The target is a sulfurtransferase.

Target sequence: MNNLNADFHVARDTEGYLIDPTDWNELVAAQLAAEEGIELSEVYWPLLRFMRDAWTTNHIAPDVRHVLDFLVSEQGFDKKTAKQQLYKLFPYGYVKQACKIAGMQRPRVWSTG

Starting minibinder sequence: HRLSPAQARAAAKRRFRAYMRRNGYSDAEWERNFGPEAGEEGDDLLFELLQMFMSEHQEEILQ

This is the structural model for those sequences.
């Protein structure tokens, strides 16, 4: 018998990202945000929906540039204030916090090592 | 964690610059691409690179 309560035993990787992005819902998002010390007020949801819609289309977490473009084109920011808004919403970074809370698998990023 | 978000971001930028220098990116190149005269394009690029750097180097930044 599977998990019996609303806390859901959602599969997570060792860094806390969802293994299966289709396990995501708004309750899961709130729990992920709480682990980051974030309360998901209404200002978060347009961005989270944009990220989920982008993932549904492409099966890849949106690039931070796509999120900045969304904030500028749809939310009334300019480039500078969009960056400030992202840090206000996700103080420790877009990849570490926004992608995790939006239920993305850990983004595979190649960086020089 | 002990750093405020603003302190963590400042530490991230400082560590990213050190990382770039260690990998052969000169101070002159840094100033040209990310300094005051680089304008909005430089700010955008630095912001994007910092998001990736913070995700890959969080433990180092928070120490």
């Amino acid at each position: 018998m599977n998990n019996l309560n609303a806390d859901f035993h959602v599969a997570r990787d060792t860094e806390g990202y969802l293994i299966d992005p289709t396990d995501w819902n708004e309750l899961v998002a709130a729990q992920l945000a709480a682990e980051e010390g974030i309360e998901l007020s209404e200002v978060y949801w347009p961005l989270l929906r944009f990220m989920r819609d982008a993932w549904t289309t492409n099966h890849i977490a949106p690039d931070v540039r796509h999120v900045l473009d969304f904030l500028v084109s749809e939310q009334g920011f300019d480039k500078k204030t969009a960056k400030q808004q992202l840090y206000k919403l996700f103080p420790y970074g877009y990849v570490k916090q926004a992608c995790k809370i939006a239920g993305m698998q850990r983004p595979r990023v190649w960086s020089t090592g | 964690h002990r750093l405020s978000p603003a302190q963590a971001r400042a530490a991230a930028k400082r560590r990213f610059r050190a990382y770039m220098r260690r990998n052969g990116y000169s101070d002159a190149e840094w100033e040209r691409n990310f300094g005051p005269e680089a304008g909005e394009e430089g700010d955008d690029l630095l912001f994007e690179l910092l998001q990736m750097f913070m995700s890959e180097h969080q433990e180092e930044i928070l120490q």

Every structure and outcome here comes from computational prediction, and none has been measured in an experiment.

## Variant 1: E48K

Problem: Does the binder substitution E48K enhance predicted affinity over the starting design?

Solution: No, it diminishes it. Binder E48 contacts target V64 and forms a salt bridge with target R65. With lysine, the model cannot place the binder reliably, plausibly because two positive charges now meet.

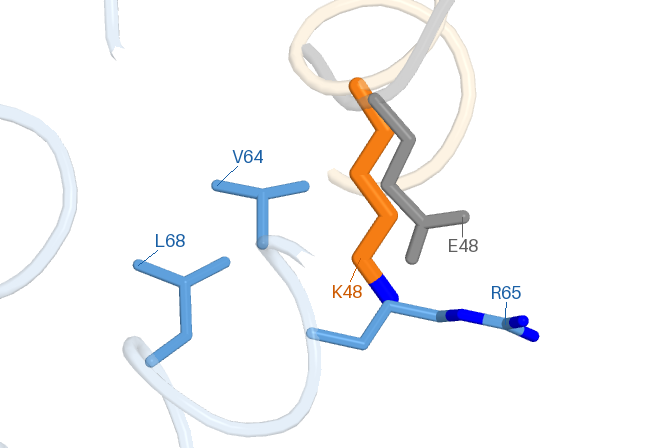
E48K overlaid on the earlier pose, with the old side chain gray, the new one orange, and target V64, R65 and L68 blue. The close-ups each come from a single predicted structure, whose polar contacts are dashed; the text goes by what most predictions agree on, which may be fewer bonds.

## Variant 2: F47L

Problem: What is F47L likely to do to binding?

Solution: Likely diminish it. Binder F47, in helix 3, nestles among target V64, L68, K83, L86 and Y87. The variant's placement is uncertain, and leucine may be too small to fill this site.

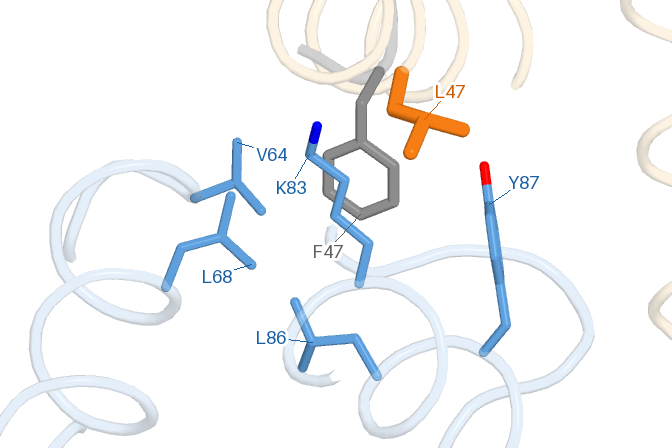
F47L on the earlier pose, among target V64, L68, K83, L86 and Y87.

## Variant 3: E40S

Problem: Is E40S a gain or a loss for binding?

Solution: A predicted loss. Binder E40 only grazes target K79, yet the serine variant has no dependable pose. So faint a contact does not explain the result.

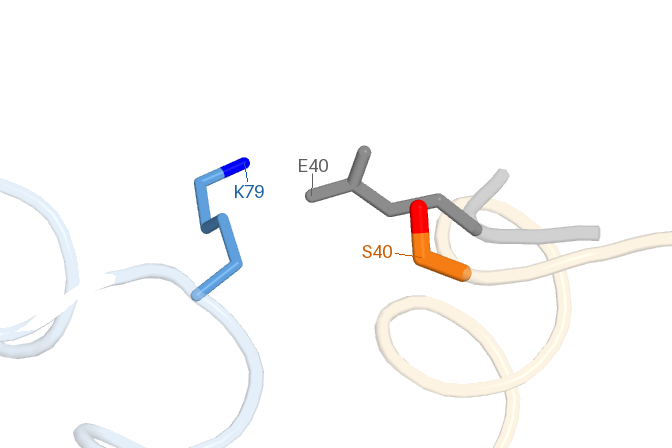
E40S on the earlier pose, near target K79.

## Variant 4: E40K+E56A

Problem: Would ordering E40K+E56A give me a better binder?

Solution: No, a worse one is predicted. The pair puts a positive charge near target K79 and removes binder E56, which pairs with target R106 and touches V109. No reliable pose emerges, and either substitution could be responsible.

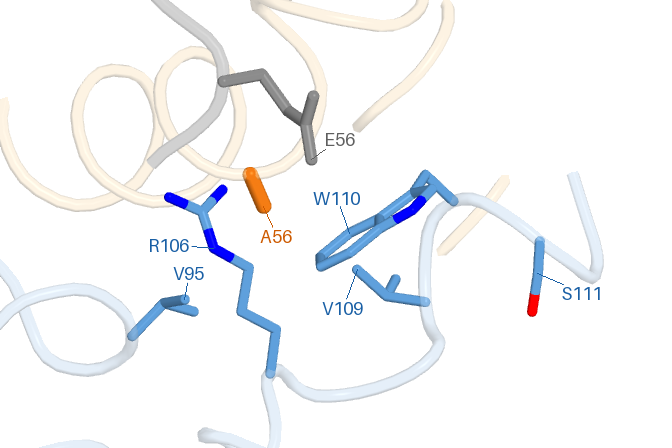
E56A with target R106, V109 and W110.

## Variant 5: A8F

Problem: Does A8F show enhanced affinity over the incumbent, still the starting design?

Solution: Yes, predicted affinity rises, and A8F is carried forward. Both side chains rest against target Y92 from helix 1, but the ring probably covers more of it. The gain comes despite a few lost contacts, including binder R9's hydrogen bond to the target P91 backbone.

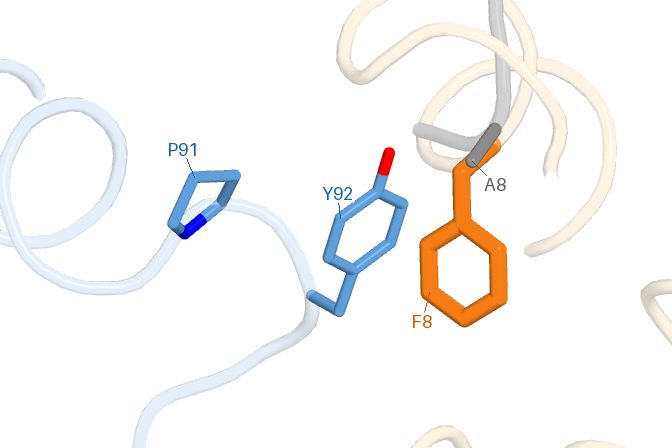
A8F beside target P91 and Y92.

## Variant 6: E48R

Problem: What should we expect E48R to do to binding?

Solution: Diminish it sharply, by prediction. Arginine still touches target V64, but the salt bridge to target R65 gives way to adjacent positive charges, and binder F47 and Q51 lose contact with V64. As with lysine, repulsion is the likely cause.

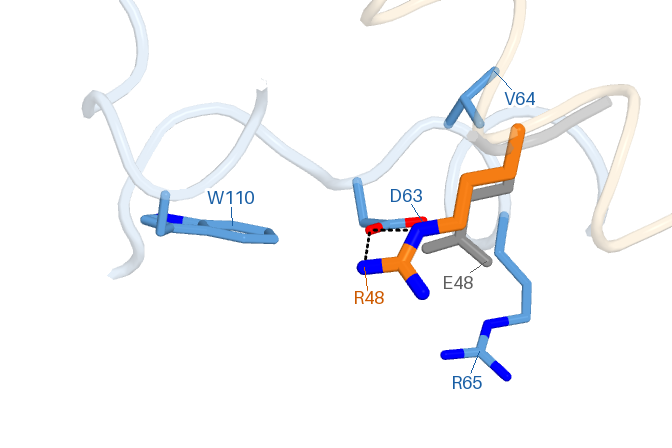
E48R near target D63, V64 and R65.

## Variant 7: R9P

Problem: Does R9P count as a gain or a loss?

Solution: A computed loss. Binder R9 leans on target Y87, whereas proline makes no lasting contact and the binder sits differently. Proline lacks a backbone NH, so it may also disturb helix 1.

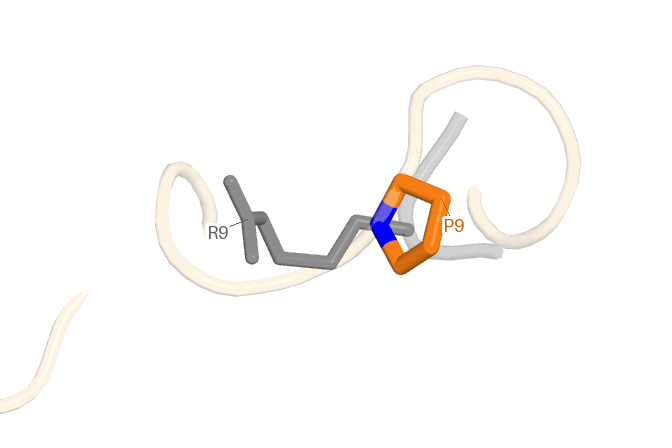
R9P, with the old binder overlaid on the new pose.

## Variant 8: F8L

Problem: Would F8L give me a better binder than I have now?

Solution: No, it is predicted to be far worse. Without binder F8 against target Y92, the model finds no convincing placement. Leucine is hydrophobic too, so the ring's size or flat shape seems to matter.

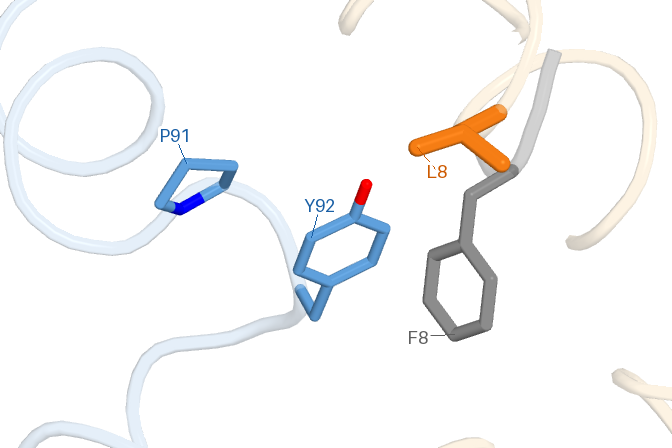
F8L on the earlier pose, beside target P91 and Y92.

## Variant 9: M52L

Problem: Does M52L improve on the incumbent's affinity?

Solution: No, predicted affinity is comparable, so methionine stays. Binder M52 touches target V95 and W110, while leucine keeps only W110. Binder Q51 regains its packing against target Y87, perhaps compensating.

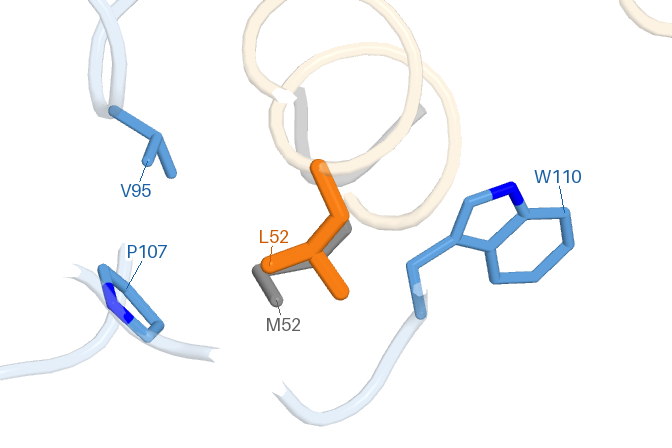
M52L with target V95, P107 and W110.

## Variant 10: Q58F

Problem: How is Q58F likely to affect binding?

Solution: It is predicted to enhance it greatly, and joins A8F in the incumbent. Binder Q58 hydrogen-bonds to target K96. Phenylalanine gives up that bond but lies against both K96 and target Y92, whose hydrocarbon stem and ring probably suit an aromatic neighbor. Binder S55 also gains a hydrogen bond to target Y17.

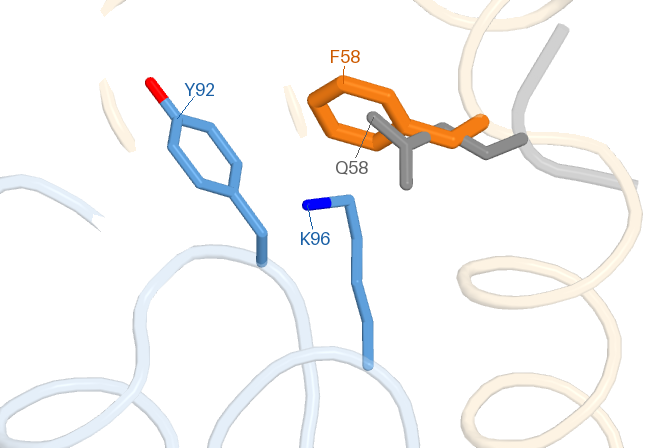
Q58F with target Y92 and K96.

## Variant 11: L49K

Problem: Is L49K a gain or a loss for binding?

Solution: Seemingly neither; the model calls it a wash, and leucine stays. Binder L49 only brushes target W110, and lysine finds no steady partner, so there is probably little to lose.

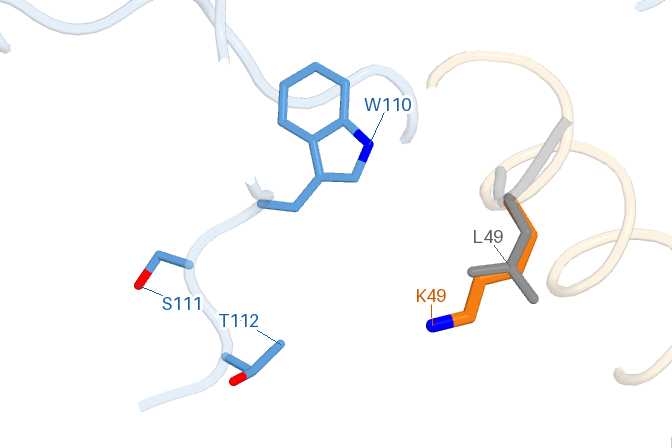
L49K near target W110, S111 and T112.

## Variant 12: F16Y

Problem: Would ordering F16Y get me a better binder?

Solution: No, an equivalent one is expected, and it is not kept. Binder F16, in helix 1, has no consistent target contact, and tyrosine merely skims target T112. Binder R9 recovers its hydrogen bond to target P91 without evident benefit.

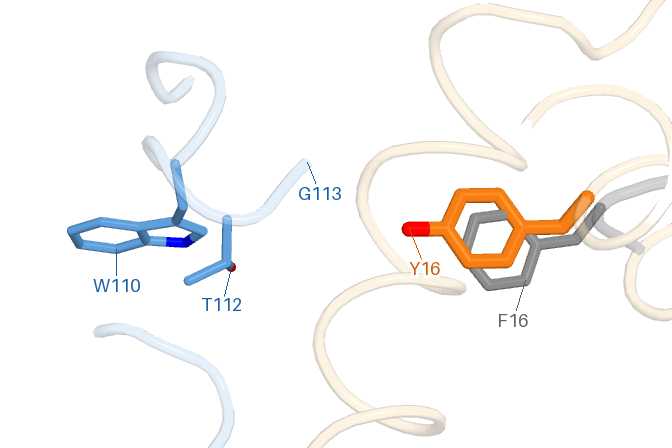
F16Y near target W110, T112 and G113.

## Variant 13: F16Y+M54E

Problem: Does F16Y+M54E show enhanced affinity over the incumbent?

Solution: No, predicted affinity falls steeply. Binder M54 sits against target Y87, but glutamate scarcely reaches target Y87, Y92 and G93. Binder Y16 makes no steady contact, and among other shifts, binder S55 loses its bond to target Y17. Since F16Y alone is neutral, M54E is the likely cause, perhaps by bringing a charge to an aromatic surface.

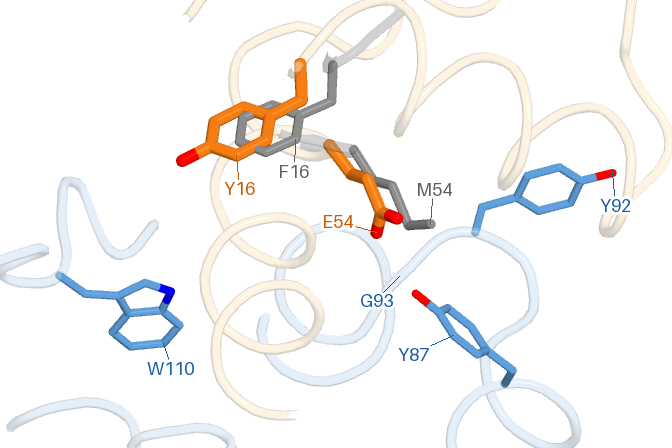
F16Y+M54E with target Y87, Y92, G93 and W110.

## Variant 14: M52Y+S55A

Problem: What is M52Y+S55A likely to do to binding?

Solution: Enhance it, the model predicts, and both are carried forward. Binder Y52 keeps methionine's contacts with target V95 and W110 and adds P107 and V109. Binder A55 loses serine's bond to target Y17 but stays against V95 and K96, and binder R9 again bonds to target P91. Broader nonpolar packing may help, though neither substitution is tested alone.

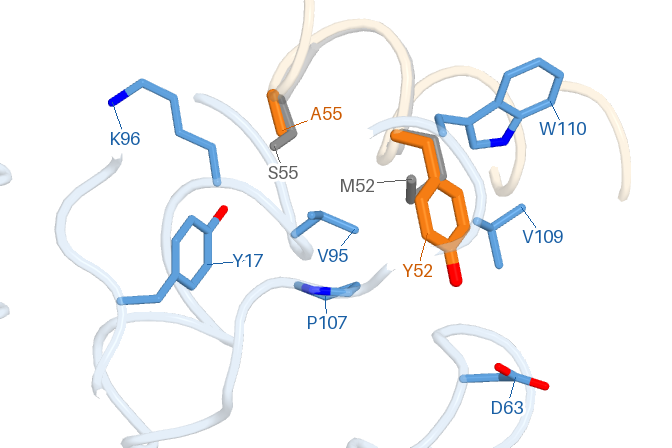
M52Y+S55A with target Y17, V95, K96, P107, V109 and W110.

## Variant 15: E48L

Problem: Would you call E48L a gain or a loss?

Solution: Neither, by prediction, so glutamate stays. Leucine retains contact with target V64 and R65, losing the salt bridge but also the like-charge encounter with target D63. These effects may cancel. Given the lysine and arginine results, avoiding positive charge seems more important than keeping the bridge.

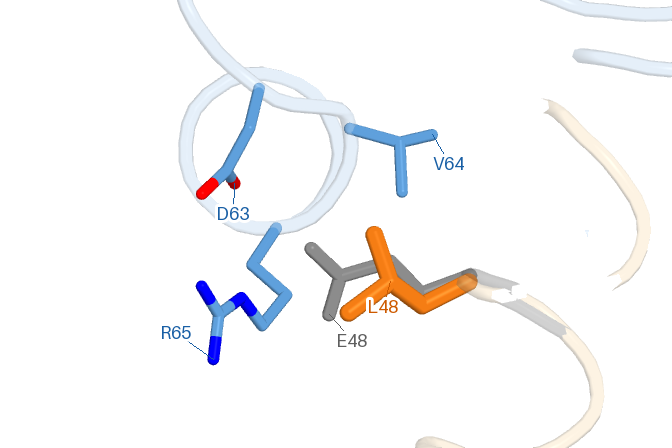
E48L beside target D63, V64 and R65.

## Variant 16: Y52F

Problem: Would Y52F be a better binder to order?

Solution: No, it is modelled as equivalent, and tyrosine remains. Both rings touch target V95, P107 and V109, with phenylalanine trading target W110 for R108. The hydroxyl appears dispensable.

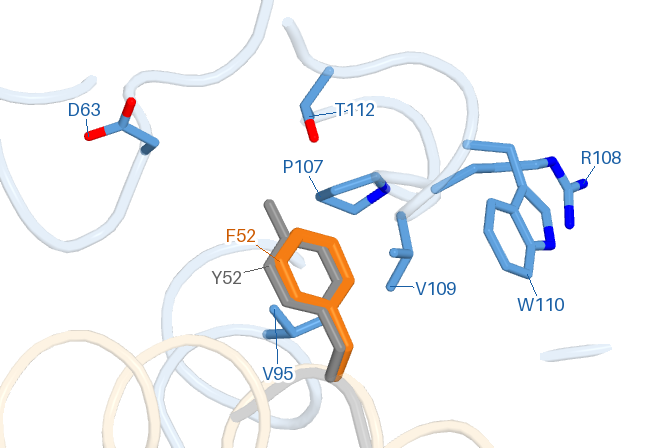
Y52F with target V95, P107, R108, V109 and W110.

## Variant 17: D44Y+F47R

Problem: Does D44Y+F47R bind more tightly than the incumbent?

Solution: No, computed affinity is greatly diminished. The pair removes binder D44's salt bridges to target K79 and K83 and puts a charge in the largely hydrophobic site of binder F47. No trustworthy pose results. Both changes could hurt, and their shares cannot be separated.

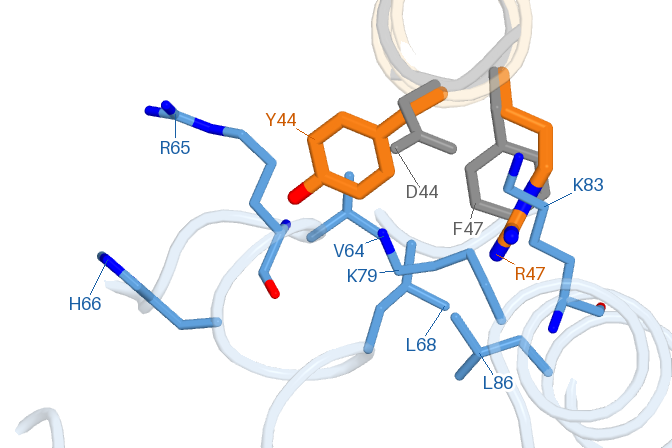
D44Y+F47R with target V64, L68, K79, K83 and L86.

## Variant 18: E40Q

Problem: What effect is E40Q likely to have on binding?

Solution: Likely none, and the incumbent stands. Binder E40 now forms a salt bridge with target K79, but neutral glutamine resting against that lysine is predicted to serve equally well.

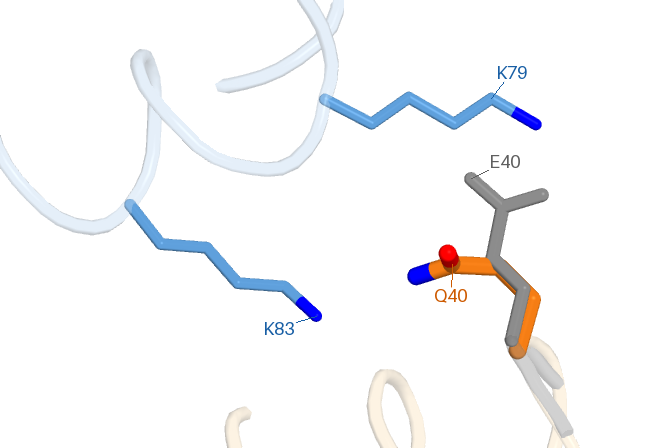
E40Q near target K79 and K83.

## Variant 19: E40D

Problem: Is E40D a gain or a loss?

Solution: A predicted wash, so E40 stays. The shorter aspartate loses the bridge to target K79 and holds no other contact, again suggesting that this bridge adds little.

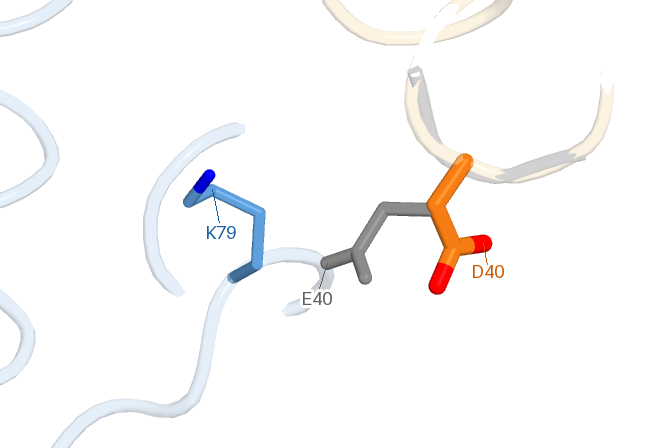
E40D near target K79.

## What this target wants

The best design is A8F+M52Y+S55A+Q58F. It has a confidently modelled interface and is predicted to bind far better than the start.

Final sequence: HRLSPAQFRAAAKRRFRAYMRRNGYSDAEWERNFGPEAGEEGDDLLFELLQYFMAEHFEEILQ

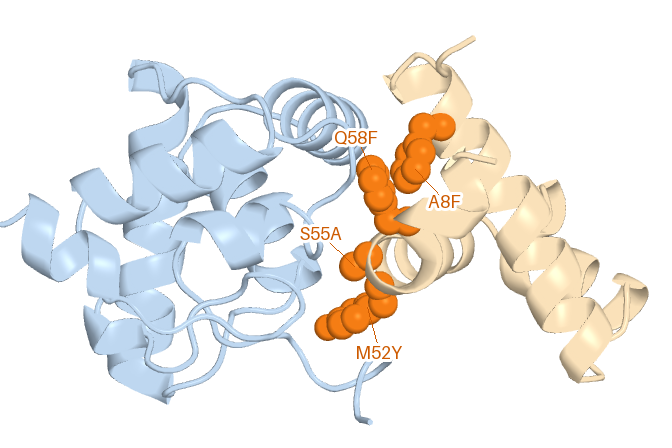
The final complex, with the target pale blue, the binder pale orange, and side chains that differ from the start as orange spheres.

The predictions favor aromatic rings at binder positions 8 and 58, both against target Y92, and phenylalanine at 47, in the site lined by target V64, L68, L86 and Y87. Leucine falls short at both 8 and 47. They also favor an aromatic at binder 52 together with alanine at 55, around target V95, and methionine over glutamate at 54, against target Y87.

Among polar contacts, the best model keeps binder D44 paired with target K79 and K83, and binder Q51 hydrogen-bonded to target Y87 and the Y94 backbone, though neither position is tested alone. Binder 48 accepts glutamate or leucine, and 16 and 49 tolerate the single substitutions tried. Binder 40 accepts glutamine or aspartate in the final design, although serine hurts in the starting one.

The predictions argue against positive charge at binder 48, facing target R65, and against proline at binder 9. Less directly, they also discourage charged side chains at the binder's packing positions 47 and 54.